Student: The target is a tail fiber assembly protein from Xenorhabdus: MITLKNFKRYQPKNSPASDIYLISEDGKDWYEAQKLFATDTFKVAYDSQGVIRKAHYEVSGIFPEGLSVSEIDKNEVPESFRTDHTWQYKEGKIIRQGQTPEVLRRQAEFKRQGLIVQARENIAYFQDAADLIIATAREHADLFAWRQYRRALYRLDISTAPDIDWPKLPE

The starting minibinder is: SLEEELEELYEEAKEALENGDTDRAIEALSNAHVAAFGGDEDKIKEAMAERAEKGLLDEKLLAVEMIIEILKQ

Folding the sequences together gives this model.
């Protein structure tokens, strides 16, 4: 089972400046290092606290900037596993994070930011369709609802995690 | 409150449209749009006038009504 730690950006000689290259702490280029992983293992990319940020069965599906990458037997992957910042890699295993107040607030902040991104995407979509000249009443109403939802997320007090009054998702 | 402001503007626009007072309707609906979404007042009024020329002010009036219903939730 292979582990490569702390990938960071670097520029190989004569490489295009527009391309992004990563090198591990022990000097392995990410493109070349992908060949070291078995095809039938689960790959996890995790931060310095062990929090799993990315995961994929195909190692090429991971871009591990600022992360470490390890492979795990596919039978060791918890059935409920998701890349939702609630799982960590520790001693060859995928386990839940401890539920300290700091961890719970970090998880709530991650959720809040993900919902804000979703709201921004919907606002951008409806904003394009809500040209005053051609937009329908429904498109205007949807734009208003998503902007209201985004505002509620910005104002949300997450310091009381996990007891948070999450705004209702617009339809 | 925004809800109260939009209700007043809705009734003003509705009355204006019923009376054929297009300029008054444009003003009320433009003010409602600025209250709900913000934006450049002069550009919004110009765009609302173009909607009026296309016969689309009733659709914008409906939009204001739907936004009021969202605020009542």
């Amino acid at each position: 089972m292979i582990t490569l730690k702390n990938f960071k950006r670097y520029q190989p000689k004569n490489s295009p400046a527009s391309d992004i290259y990563l090198i591990s702490e022990d000097g392995k280029d990410w493109y070349e290092a992908q060949k070291l992983f078995a095809t039938d293992t689960f790959k996890v990319a995790y931060d310095s606290q062990g929090v799993i940020r990315k995961a994929h069965y195909e190692v090429s599906g991971i871009f591990p900037e600022g992360l470490s990458v390890s492979e795990i037997d596919k039978n060791e992957v918890p059935e409920s596993f998701r890349t939702d910042h609630t799982w960590q890699y520790k001693e060859g295993k995928i386990i839940r994070q401890g539920q300290t107040p700091e961890v719970l607030r970090r998880q709530a902040e991650f959720k809040r930011q993900g919902l804000i991104v979703q709201a921004r995407e919907n606002i951008a979509y409806f904003q394009d369709a809500a040209d005053l000249i051609i937009a329908t009443a429904r498109e205007h109403a949807d734009l208003f609802a998503w902007r209201q939802y985004r505002r509620a997320l910005y104002r949300l007090d997450i310091s009381t995690a996990p007891d948070i009054d999450w705004p209702k998702l617009p339809e | 409150s925004l809800e109260e402001e939009l209700e007043e503007l809705y009734e003003e626009a509705k009355e204006a449209l019923e009376n054929g007072d297009t300029d008054r309707a444009i003003e009320a609906l433009s003010n409602a749009h600025v209250a709900a979404f913000g934006g450049d007042e002069d550009k919004i009024k110009e765009a609302m006038a173009e909607r009026a020329e296309k016969g689309l002010l009733d659709e914008k009036l409906l939009a204001v009504e739907m936004i009021i219903e969202i605020l009542k939730q």

Tutor: Every structure and binding effect here is computed, not measured.

Student: The first step puts isoleucine in place of the binder's Ala35 and methionine in place of Lys60. What happens?

Tutor: Ala35 has no steady target contact, while Lys60 hydrogen-bonds to the target's His140. The pair brings a predicted gain and becomes the incumbent, the design to beat. Met60 lies against His140, and Ile35 makes no lasting contact. The binder's Leu56 now meets the target's Ile133, while Arg51 loses a hydrogen bond to the target's Ala135 backbone. Nonpolar packing may suit this patch, though neither swap can be credited alone.

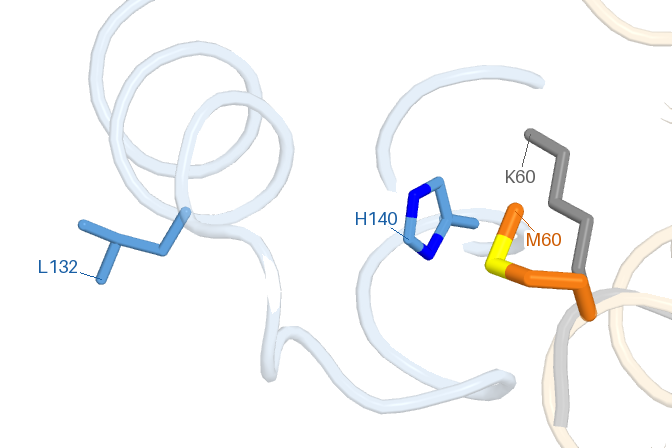
Methionine in place of Lys60, with the old side chain gray, the new one orange, and the target's Leu132 and His140 blue. The close-ups each come from a single predicted structure, whose polar contacts are dashed; some don't hold up in repeat predictions, and the text doesn't count them.

Student: What about phenylalanine in place of Leu2 and arginine in place of Ala63?

Tutor: Leu2 touches the target's Phe144, and Ala63 sits against its Ala137 and His140. The predicted loss is large, and the binder cannot be placed reliably. Arginine may be too bulky where the fourth helix runs close to the target.

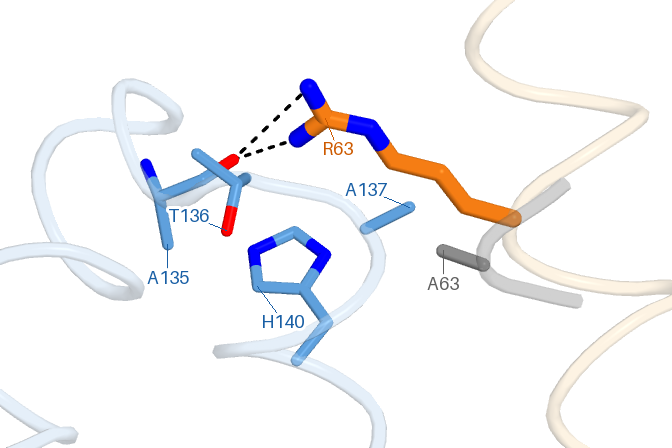
Arginine in place of Ala63, with target residues Ala135, Thr136, Ala137 and His140.

Student: And alanine in place of Met66, with phenylalanine in place of Ile67?

Tutor: Met66 spans the target's Ala137, Arg138 and Ala141, while Ile67 meets its Phe144. This is predicted to be very harmful, leaving the arrangement uncertain. Alanine probably gives up methionine's reach, and the new ring could crowd Phe144.

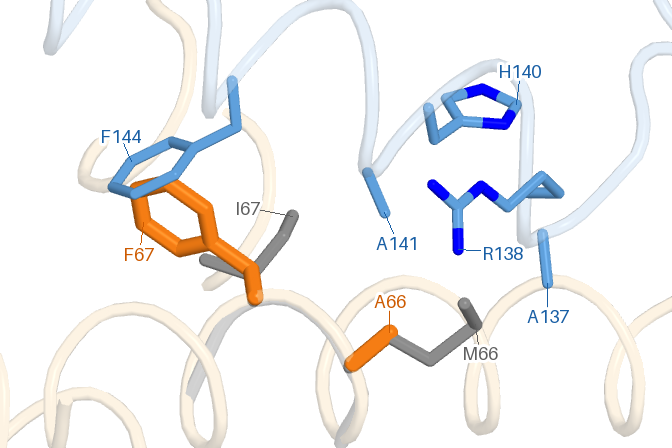
Alanine at 66 and phenylalanine at 67, overlaid on the earlier design's pose, with the target's Ala137, Arg138, His140, Ala141 and Phe144.

Student: Suppose we put tryptophan in place of Arg51 and glutamine in place of Met66.

Tutor: Arg51 rests on the target's Ile133, and Met66 covers Ala137, Arg138 and Ala141. A large predicted loss follows, with no dependable binding geometry. Glutamine is about methionine's length, but its polar tip may suit two alanines poorly. Tryptophan's bulk could also contribute.

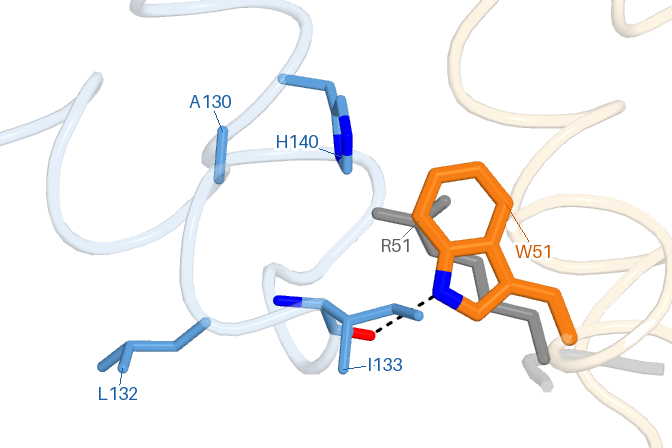
Tryptophan in place of Arg51, with the target's Ala130, Leu132, Ile133 and His140.

Student: How does leucine in place of Val64 fare, with glutamate in place of Met66?

Tutor: Val64 has no consistent target contact, and Met66 covers the same patch. The swaps are predicted to be very harmful, and no trustworthy pose emerges. Glutamate might seem a partner for the target's Arg138, but burying its charge against alanines is likely costly.

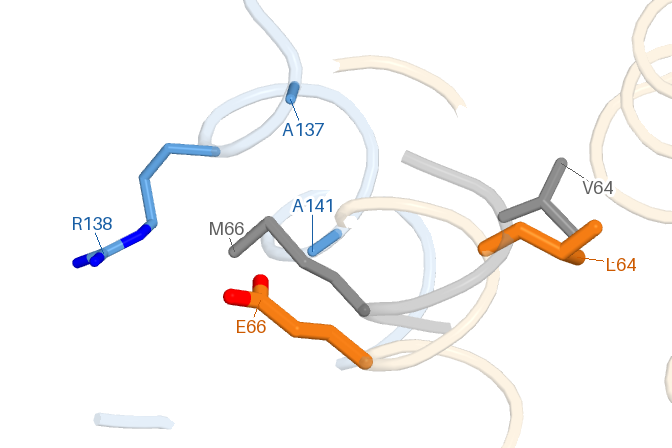
Glutamate at 66 and leucine at 64, with the target's Ala137, Arg138 and Ala141.

Student: What of leucine in place of Phe37 and glutamate in place of Lys54?

Tutor: Phe37, on the second helix, contacts the target's Leu143, Phe144 and Arg147, and its backbone hydrogen-bonds to Arg147. Lys54 touches the target's Ile133. The result is a large predicted loss. Leu37 keeps the hydrogen bond, Leu143 and Phe144, and adds His140, but no longer lies against Arg147. Glu54 lets go of Ile133, as do the binder's Glu50 and Leu56, and Leu56 also leaves Ile134. A weaker grip on that target loop may matter as much as the missing ring.

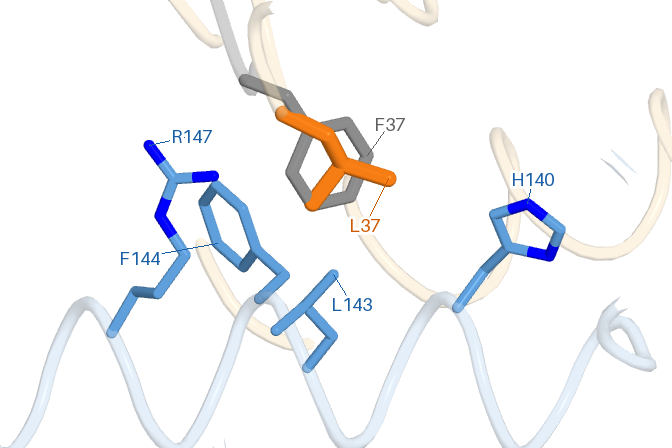
Leucine in place of Phe37, with the target's His140, Leu143, Phe144 and Arg147.

Student: Then asparagine in place of Leu56, and phenylalanine in place of Met60?

Tutor: Leu56 nestles against the target's Ile133 and Ile134, and Met60 against its His140. Binding is predicted to suffer badly. Phe60 still meets His140, and Arg51 regains its bond to Ala135, but Asn56 only grazes the isoleucines. A polar amide probably covers their greasy side chains poorly.

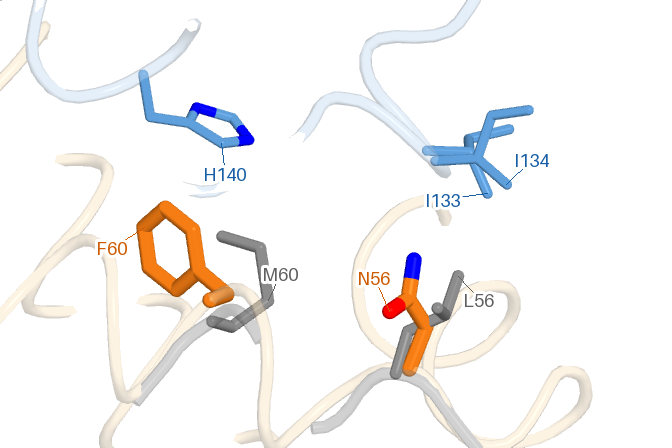
Asparagine at 56 and phenylalanine at 60, with the target's Ile133, Ile134 and His140.

Student: And methionine in place of Arg51, with tyrosine in place of Leu56?

Tutor: Both old residues touch the target's Ile133, and Leu56 also reaches Ile134. The predicted loss is large, with the binder's position unresolved. This loop may need leucine's shape as well as its greasiness, though losing arginine could equally be responsible.

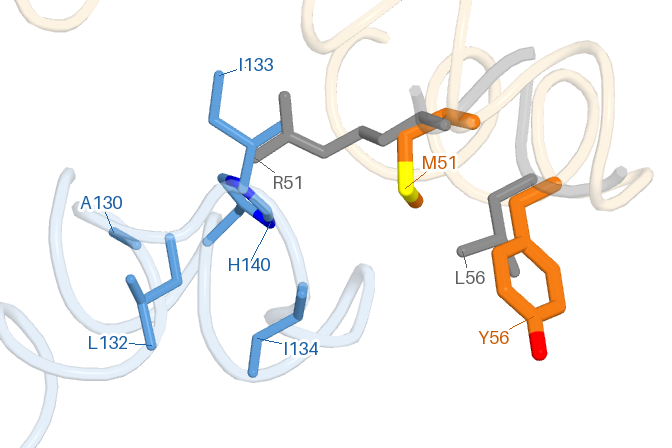
Methionine at 51 and tyrosine at 56, with the target's Ala130, Leu132, Ile133, Ile134 and His140.

Student: What comes of glutamine in place of Glu59 and alanine in place of Ile70?

Tutor: Glu59 touches the target's Thr136 and Ala137 and hydrogen-bonds to the Ala137 backbone. Ile70 covers its Ala141, Phe144 and Ala145. The pair is predicted to be very harmful, and no convincing complex forms. A carboxylate may suit the start of that target helix better than an amide, and alanine likely leaves a nonpolar gap.

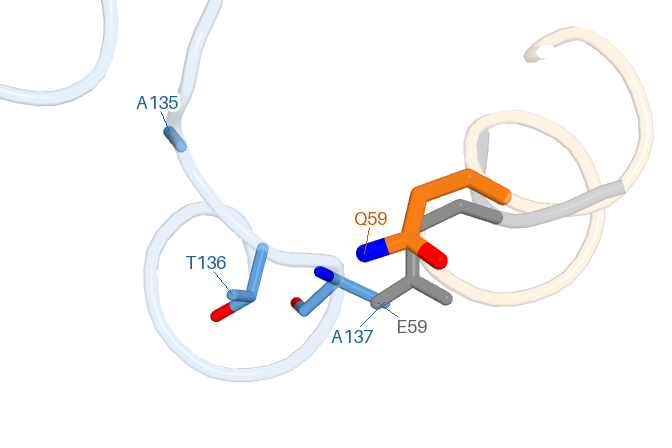
Glutamine in place of Glu59, with the target's Ala135, Thr136 and Ala137.

Student: How about leucine in place of Met60 and arginine in place of Met66?

Tutor: Met60 meets the target's His140, and Met66 its Ala137, Arg138 and Ala141. This gives a predicted loss, though a more moderate one. Arg66 keeps both alanines, perhaps through its hydrocarbon stem, but loses Arg138, whose charge could repel it. Leu60 shifts to the target's Ile133. The binder's His33 and Ala47 join it there as Glu50, Lys54 and Leu56 withdraw, and Phe37 picks up His140.

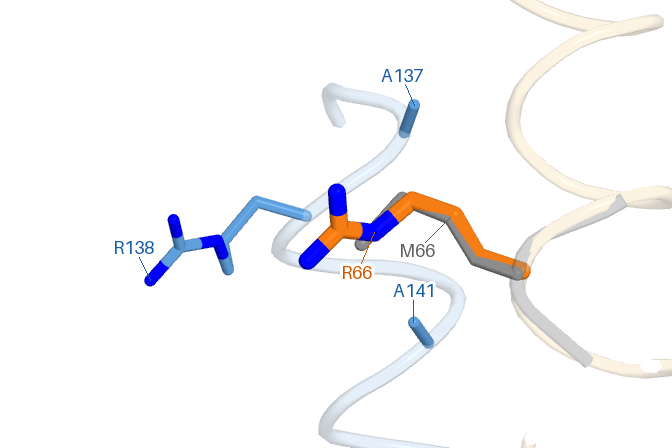
Arginine in place of Met66, with the target's Ala137, Arg138 and Ala141.

Student: What if serine goes in place of His33, with leucine in place of Met60?

Tutor: His33 just brushes the target's His140, while Met60 lies against it. A large loss is predicted, and the docking becomes uncertain. Branched leucine may follow the histidine ring less well than flexible methionine, but the two swaps are not separated here.

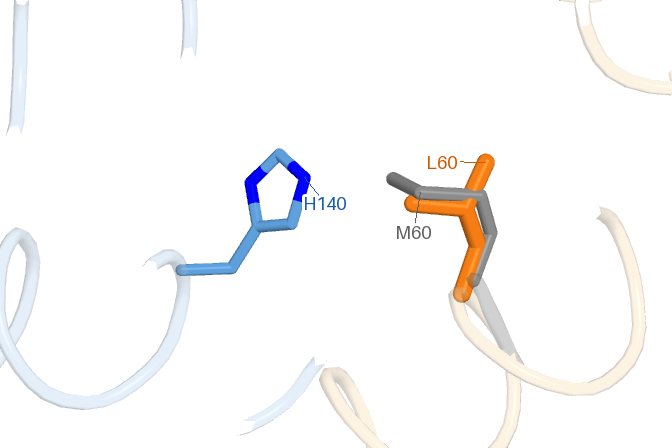
Leucine in place of Met60, with the target's His140.

Student: And leucine in place of Phe37, with glutamate in place of Ala63?

Tutor: Phe37 holds the target's Leu143, Phe144 and Arg147, and Ala63 faces its Ala137 and His140. These swaps are predicted to be very harmful, with no reliable placement. Glutamate, like arginine earlier, may overfill position 63, and leucine offers less surface than the ring.

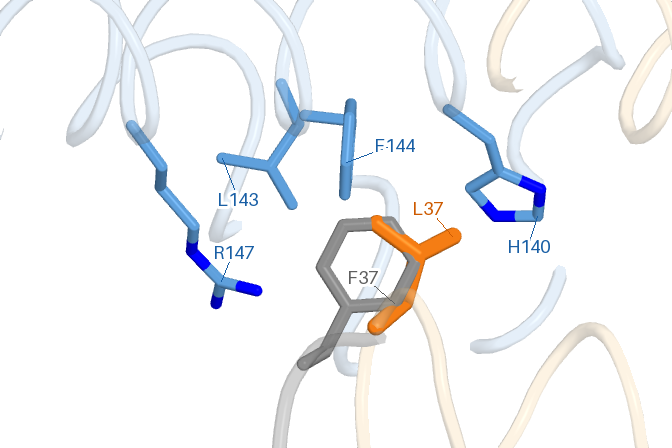
Leucine in place of Phe37, with the target's His140, Leu143, Phe144 and Arg147.

Student: What about serine in place of Phe37 and aspartate in place of Glu59?

Tutor: Phe37 has those same partners, and Glu59 bonds to the target's Ala137 backbone. The predicted loss is large, and the pose is in doubt. Serine would leave nonpolar surface uncovered, and the shorter aspartate may not reach the backbone.

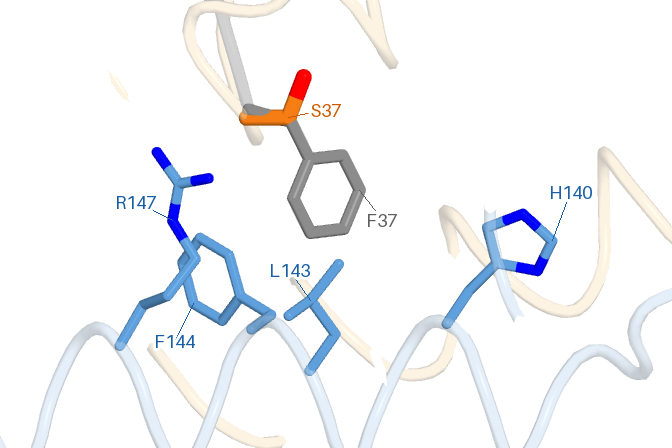
Serine in place of Phe37, overlaid on the earlier design's pose, with the target's His140, Leu143, Phe144 and Arg147.

Student: Suppose serine goes in place of His33, with proline in place of Glu41.

Tutor: His33 skims the target's His140, and Glu41 has no steady target contact. This is predicted to be helpful and becomes the incumbent. Neither new residue touches the target consistently, so contacts do not explain the gain. Proline might steady the start of the binder's third helix. Serine's presence here also points to Leu60 as the likelier problem in their earlier pairing.

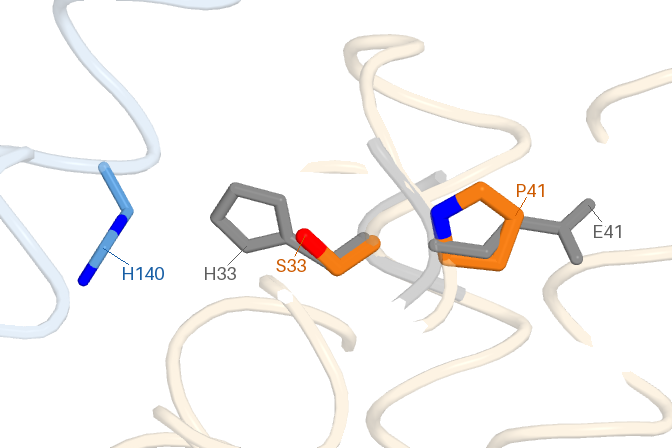
Serine at 33 and proline at 41, with the target's His140.

Student: And aspartate in place of Glu59, with glutamate in place of Ile70?

Tutor: Glu59 meets the target's Thr136 and Ala137, and Ile70 its Ala141, Phe144 and Ala145. Against the new incumbent, this is a large predicted loss, with no credible pose. Aspartate may again fall short, while glutamate brings charge to a nonpolar patch.

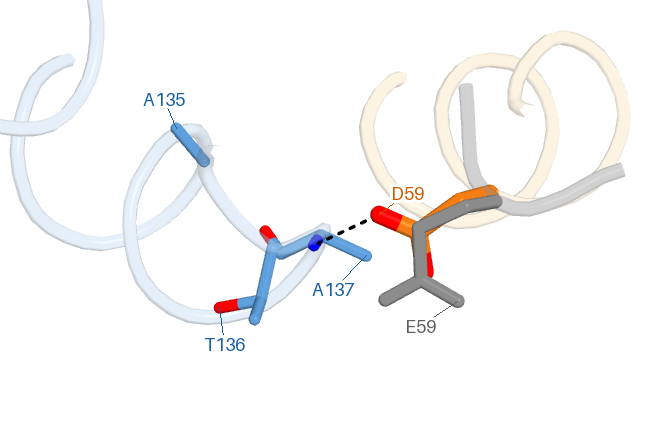
Aspartate in place of Glu59, with the target's Ala135, Thr136 and Ala137.

Student: Which design is best overall?

Tutor: The incumbent with Ser33, Ile35, Pro41 and Met60, which shows a large predicted gain over the start and a confidently modelled interface: SLEEELEELYEEAKEALENGDTDRAIEALSNASVIAFGGDPDKIKEAMAERAEKGLLDEMLLAVEMIIEILKQ

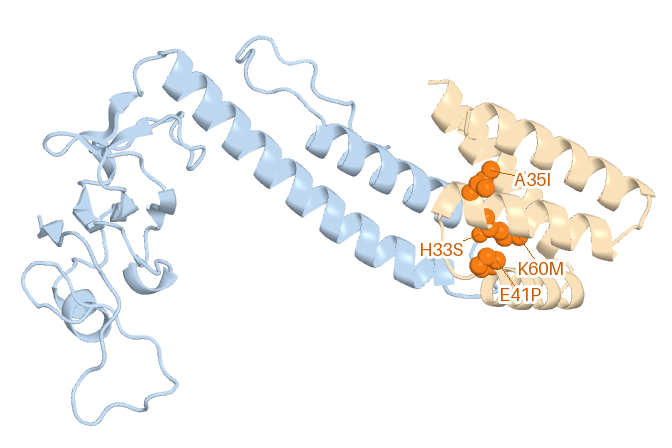
The final complex, with the target pale blue, the binder pale orange, and side chains that differ from the start as orange spheres.

Student: What does this target want from a binder?

Tutor: The predictions favor a mostly nonpolar face, carried largely by the binder's fourth helix. That means Leu56 against the target's Ile133 and Ile134, flexible Met60 against His140, small Ala63 by Ala137, and Met66 across Ala137, Arg138 and Ala141. Leu2, Ile67, Ile70 and Leu71 gather around the target's Phe144, joined by aromatic Phe37, which also reaches Leu143 and Arg147. Glu59 supplies an acid long enough to bond to the target's Ala137 backbone, while Arg51 and Lys54 help cover Ile133.

They disfavor bulk or charge at 63, polar or tiny side chains at 66 and 70, smaller ones at 37, and replacing Leu56 or Glu59. Since every swap comes paired with another, each preference remains an inference.